Q: The target is an NADPH-dependent FMN reductase-like domain-containing protein from Actinomycetes.

Target sequence: MRMLVIIGSPRPHSSTGRLAAACADAVGSTGGEVRSIELARVPRSDLSRLALPERVDAVDAIVLASPVHHSGYSGLLKTALDELPRTGFAGKAVGLVAHGSGPRTGNVVCDQLRTVARSLGGWVVPTQIAACPEDFVVVREGRGSRPAGGTATMPDAALADRIDRFAAELHRCTAMLGLTVGTGAEAGPV

Starting minibinder: SKRARLARKNPYFAFLLRKAERGSDDPNDYSALDDDELFDLFFIFLQNGFAAEALAVARELDRR

Predicted structure:
Amino acid sequence: MRMLVIIGSPRPHSSTGRLAAACADAVGSTGGEVRSIELARVPRSDLSRLALPERVDAVDAIVLASPVHHSGYSGLLKTALDELPRTGFAGKAVGLVAHGSGPRTGNVVCDQLRTVARSLGGWVVPTQIAACPEDFVVVREGRGSRPAGGTATMPDAALADRIDRFAAELHRCTAMLGLTVGTGAEAGPV
Amino acid sequence: SKRARLARKNPYFAFLLRKAERGSDDPNDYSALDDDELFDLFFIFLQNGFAAEALAVARELDRR
């Protein structure tokens, strides 16, 4: 499975980006090839030059990751998605990721993104990743000689289990959608 | 049957099956369902080991 992660935070090194990276790692650990686009690193005047339709066409699966902005997904992510044609996610598995300040605010954002991704023809997997700071645990450096250069965090057990289900759903969906191409898209005689 | 057991545990799945049945005598004809219902039914079938049915749902959506 080839996967593209689109990170819609307007800030580099965001909590949204860290959550998206944890999701990408879970997919990669199960045999996925993952690439990421951090929209914060693209000048807004250049979003149309990102060639997002071509990048989407090159993959089997998409992850949309957004912060919670006014109970919605980010305007930056919306601007980027507006570069896609109506069938931009056709035949692709889609995963939804949102990071917010509270335990449930990301689910509203994921629900909105589900509507958007389906309107683009995307097969959005049922498990969505809505997380907040409380879903992460501090990883203390063991007895090593180097103090942590800041506090490292990683998903707690519950979030990690949910991310694993999310990754498995993306792999299974992609595999199934590959069968529809093999049986419906072949042009030869029967 | 496996479908009947799942339908007893999942009222939404039962609803989707009844709606499809009203639209066709063919048990694999899902054309009566709207796009969001097809997306939902696809993952219900896929996650419960109904691979042939999931493919039939995916093919219906592809025709639209």

A: Every structure and binding outcome here is a computed prediction, with nothing measured.

Q: What happens in the first round, with the binder swaps L46→V and L55→M?

A: The predicted effect is strongly negative. L46, on binder helix 3, lies against target R172 and M176, while L55, on helix 4, meets target M176, L179 and T180. The variant has no reliable pose, so the damage cannot be traced to either swap. The starting binder remains the working design.

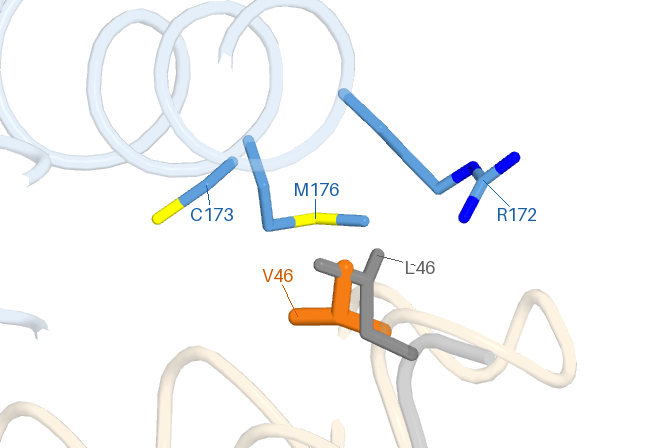
L46→V beside target R172, C173 and M176, with the old side chain gray, the new one orange and target residues blue. Throughout, dashed lines are the polar contacts of just the one model drawn; the text goes by what most predictions agree on, which may be fewer bonds.

Q: What about D36→Q with L46→E?

A: The pair comes out far behind in the prediction, with no dependable placement on the target. One swap removes the charge behind D36's salt bridge to target R118, and the other puts a charge where leucine touched the nonpolar target M176. Either could be costly.

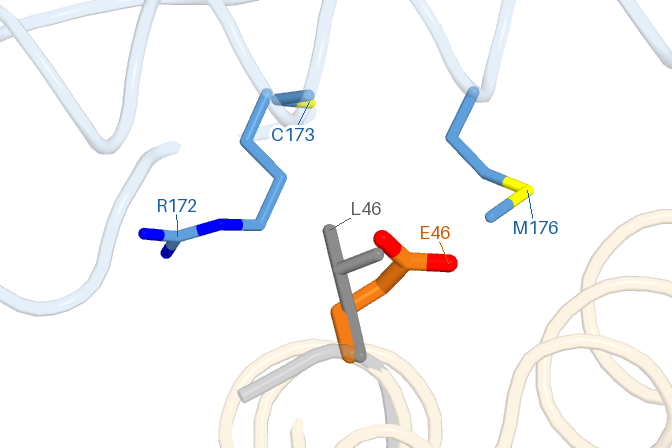
L46→E, overlaid on the earlier design's pose, near target R172, C173 and M176.

Q: And F43→V with A58→W?

A: This is predicted to impair binding severely, and no trustworthy pose emerges. F43 spans target W123, V124, V125, P126 and C173, while A58 touches W123. Valine may be too short for that patch, or tryptophan too bulky for alanine's place.

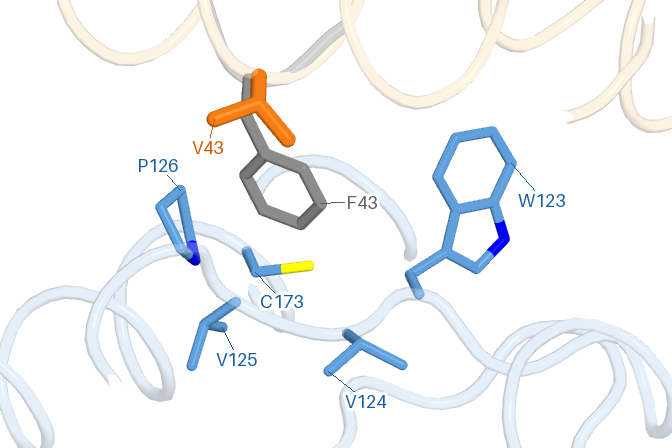
F43→V, overlaid on the earlier design's pose, with target W123, V124, V125, P126 and C173.

Q: How do A51→D and R59→S fare?

A: They come out ahead in the prediction, and both enter the working design. A51 only grazed target M176, whereas aspartate rests against it and forms a salt bridge with target R172. R59 had no lasting contact, and serine just brushes target T180. The new charge pair is a plausible explanation, though the swaps arrive together.

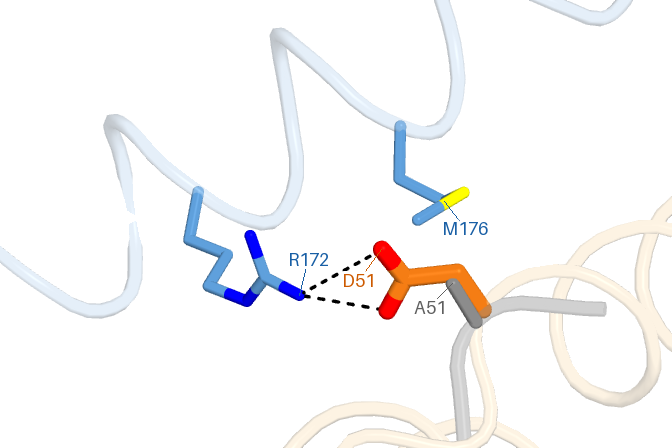
A51→D with target R172 and M176.

Q: What does L55→M do alongside A58→I?

A: The predicted effect is positive, so both are kept. Methionine holds on to target M176 and T180 but gives up L179. Isoleucine extends alanine's contact with target W123 to L177 and T180. Fuller nonpolar packing may outweigh the loss of binder D51's salt bridge in this model. Evidently M55, also part of the first round, is acceptable in this company.

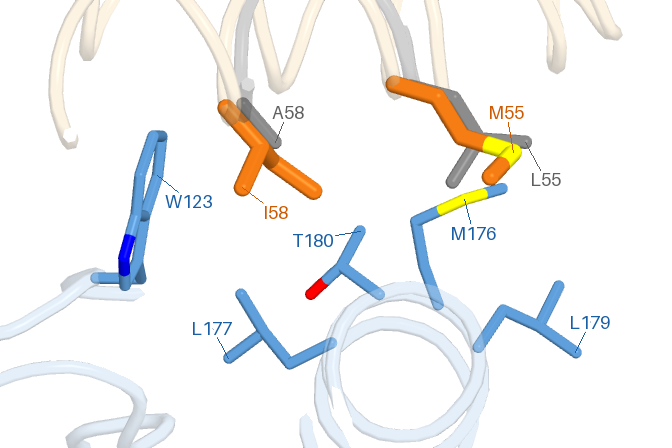
L55→M and A58→I among target W123, M176, L177, L179 and T180.

Q: What about F42→M alone?

A: It is predicted to impair binding greatly. The phenylalanine sits against target W123, C173 and M176, and with methionine the binder has no convincing pose. Both residues are hydrophobic, which suggests that the ring's broad, rigid shape matters.

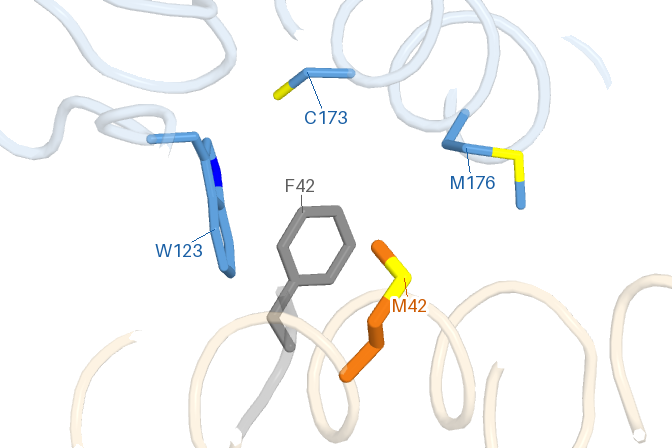
F42→M beside target W123, C173 and M176.

Q: How does L46→M with V57→A turn out?

A: It falls far behind in the prediction. Methionine preserves leucine's contacts with target R172, C173 and M176, including a backbone hydrogen bond to R172. Alanine, however, scarcely reaches target W123, where valine was seated. That loss may matter, and gains elsewhere, including binder D51's restored salt bridge, do not rescue the pair.

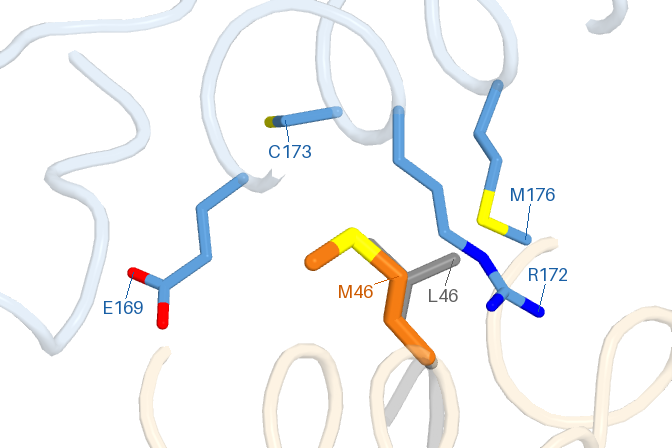
L46→M with target E169, R172, C173 and M176.

Q: What if S59→R restores the original arginine?

A: The prediction is essentially unchanged, and S59 stays. Neither residue holds a steady target contact, although binder L46 loses its backbone hydrogen bond to target R172. This points toward A51→D as the useful half of the earlier pair.

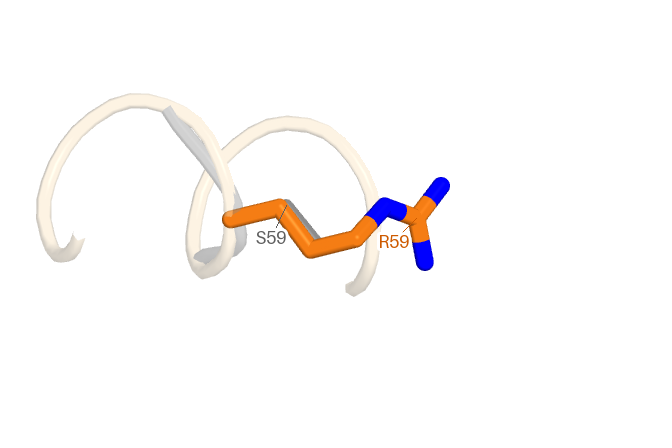
S59→R, with no target residue near enough to draw.

Q: And F43→L?

A: The predicted effect is sharply negative, leaving no reliable pose. Leucine is nonpolar too, but it probably cannot reproduce the ring's coverage of target W123 through P126 and C173.

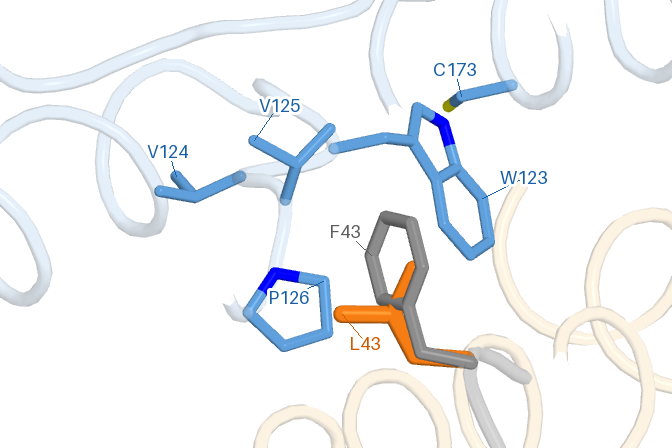
F43→L, overlaid on the earlier design's pose, with target W123, V124, V125, P126 and C173.

Q: What comes of L61→Y?

A: It is predicted to improve binding and joins the working design. Leucine touched target W123; tyrosine keeps that contact and reaches target G121 as well. Binder A54 also settles against target M176. The larger ring may suit the loop because glycine leaves its backbone accessible to a flat side chain.

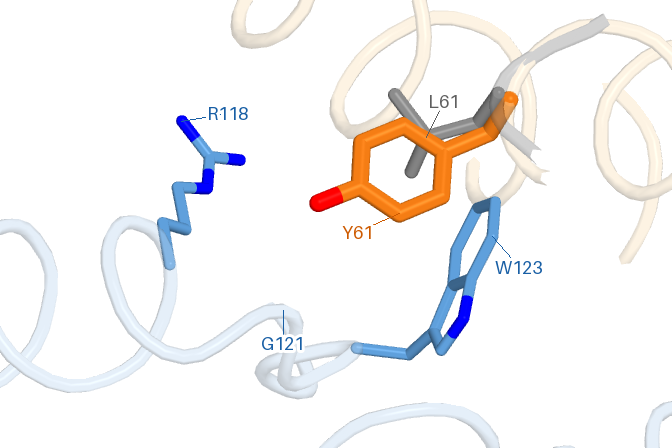
L61→Y near target R118, G121 and W123.

Q: How does F43→I compare with that design?

A: It comes out far behind in the prediction. Of phenylalanine's target partners, isoleucine retains only P126. Binder D36 loses its salt bridge to target R118, and binder F39 and F42 lose target G122 and M176, respectively. The smaller, branched side chain seems to unsettle the seating of helix 3.

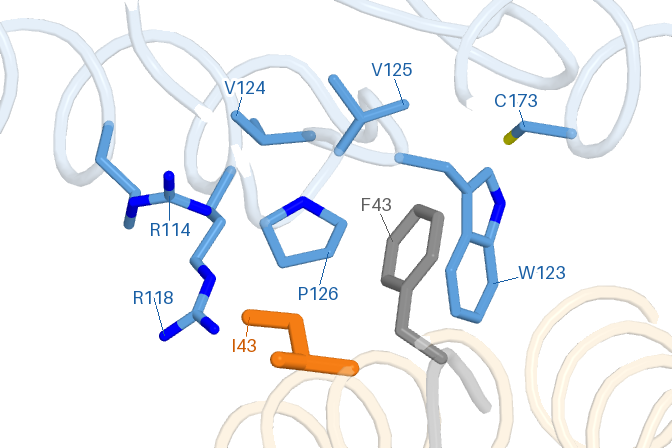
F43→I with target R114, R118, W123 through P126, and C173.

Q: What about F39→H with S59→R?

A: The predicted effect is negative. F39 lies against target R118, G122 and W123. Histidine keeps R118 and W123 but trades packing at G122 for a hydrogen bond to its backbone. R59 merely skims target T183, and binder V57 loses W123. The polar bond may be poor compensation for the lost packing.

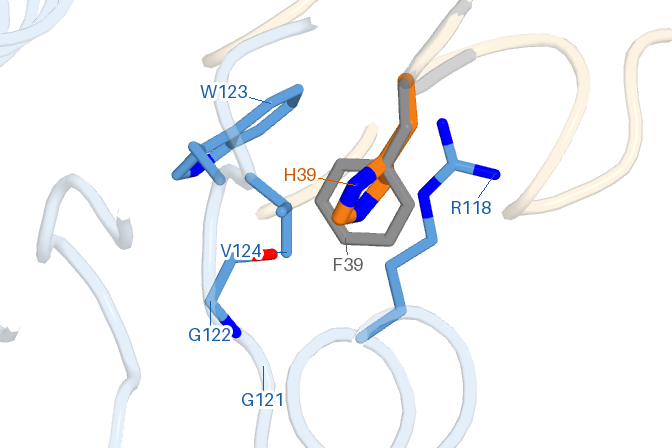
F39→H beside target R118, G121, G122, W123 and V124.

Q: And F39→H with F43→E?

A: Together they are predicted to impair binding. Histidine loses target G122. Glutamate keeps target V124 and P126, leaves W123, V125 and C173, and forms salt bridges with target R114 and R118, while binder D36 loses its own bridge to R118. The new charge pairs may soften the loss of the ring without making up for it.

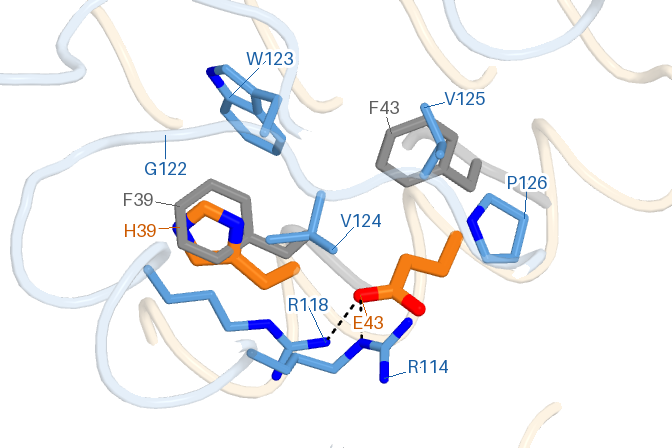
F43→E and F39→H with target R114, R118 and G122 through P126.

Q: What does F39→H do by itself?

A: It comes out behind in the prediction. Histidine again touches target R118 and W123 and hydrogen bonds to the G122 backbone in place of packing there. This swap is thus unfavorable on its own, perhaps because partly burying a polar ring costs more than the bond returns.

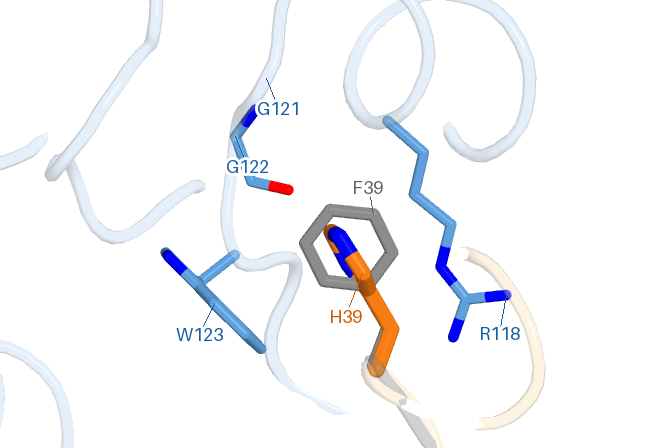
F39→H near target R118, G121, G122 and W123.

Q: How about L46→M with S59→R?

A: The pair comes out about level in the prediction, and the working design stands. Methionine still meets target R172, C173 and M176, though without the backbone hydrogen bond. R59 only grazes target A187, and binder M55 loses M176. Tolerance of M46 here casts suspicion on V57→A in the earlier pairing.

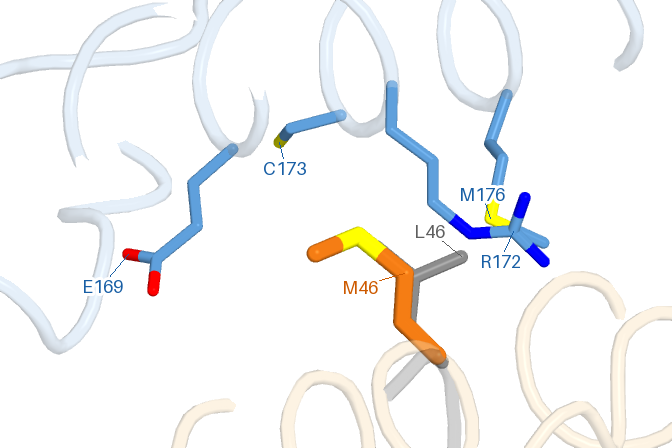
L46→M beside target E169, R172, C173 and M176.

Q: What happens with F43→H?

A: Binding is predicted to be heavily impaired. Histidine keeps only target P126 from the old patch. Binder L46 and Q47 also come to touch P126, while binder F39, F42 and L46 lose target G122, M176 and C173, respectively. A ring alone appears insufficient; phenylalanine's size and nonpolar character probably both count.

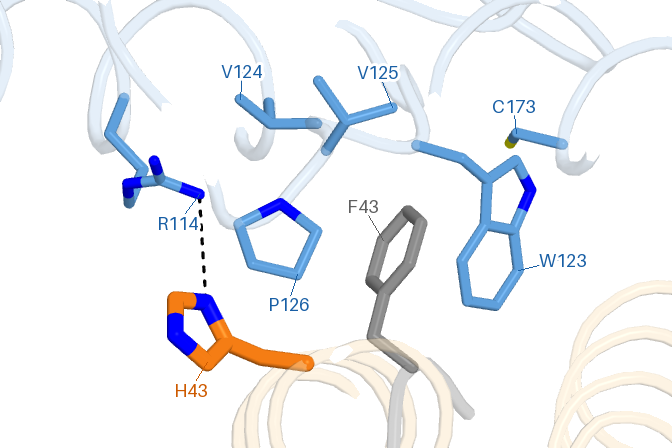
F43→H with target R114, W123 through P126, and C173.

Q: And F39→H combined with L46→M?

A: The predicted effect is large and negative. Histidine loses target G122, and methionine keeps leucine's packing but not the backbone hydrogen bond to target R172. On helix 4, binder M55, V57 and Y61 lose target M176, W123 and G121, respectively. The setback exceeds that of F39→H alone, suggesting that M46 is less well tolerated once F39 is gone.

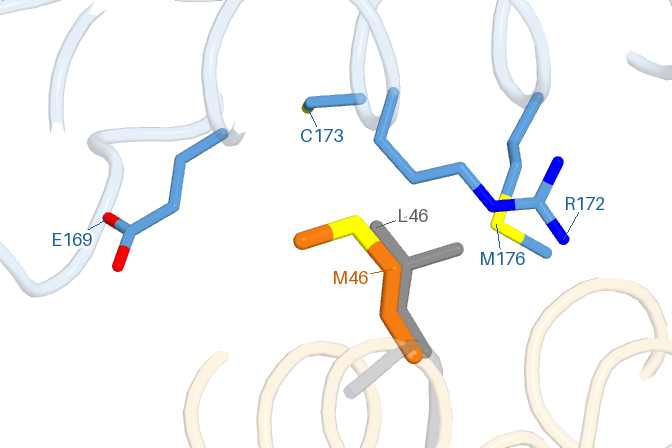
L46→M near target E169, R172, C173 and M176.

Q: What is the result of D36→Y with Y61→M?

A: The pair comes out behind in the prediction. Y36 leans on target R118 but cannot replace the salt bridge, and M61 keeps target W123 while losing G121. Binder F39 picks up G121, yet that does not appear to compensate. Either swap could be responsible.

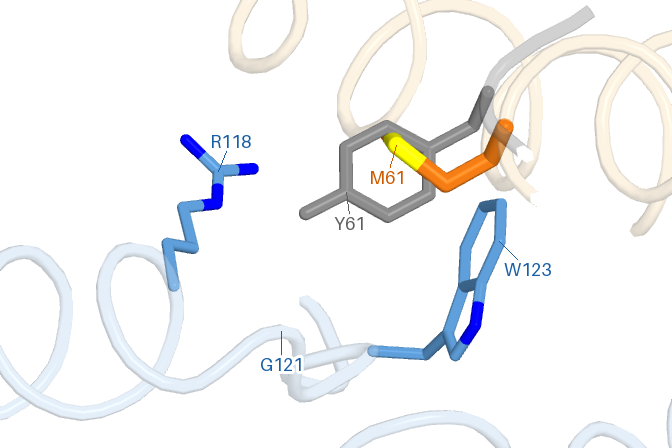
Y61→M with target R118, G121 and W123.

Q: Which design is best overall?

A: The working design carrying A51→D, L55→M, A58→I, R59→S and L61→Y, which comes out far ahead of the start in the prediction and has a confidently modelled interface.

Final sequence: SKRARLARKNPYFAFLLRKAERGSDDPNDYSALDDDELFDLFFIFLQNGFDAEAMAVISEYDRR

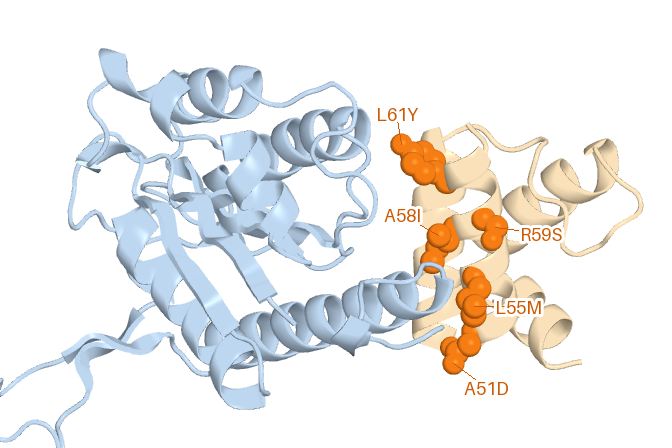
The whole final complex, with the target pale blue, the binder pale orange and side chains that differ from the start as orange spheres.

Q: What does this target want from a binder?

A: The predictions favor a nonpolar face covering the target's G121 to P126 loop and the helix bearing C173 and M176. On binder helix 3, that means phenylalanine at 39, 42 and 43, and leucine at 46, where methionine is tolerated only in some combinations.

On helix 4, where all the retained swaps lie, they favor tyrosine at 61 to reach target G121 and W123, and methionine at 55 paired with isoleucine at 58 to cover target M176, L177 and T180. Valine at 57 probably helps against W123, while serine and arginine serve about equally at 59.

Around this core, the final model pairs binder D36 and D40 with target R118, again shows binder D51 bridging to target R172, and has binder Q47 hydrogen bonding to target E169. The predictions favor keeping these polar partners at the rim, and they disfavor replacing the core rings with aliphatic or polar side chains, even ones that add a hydrogen bond or salt bridge.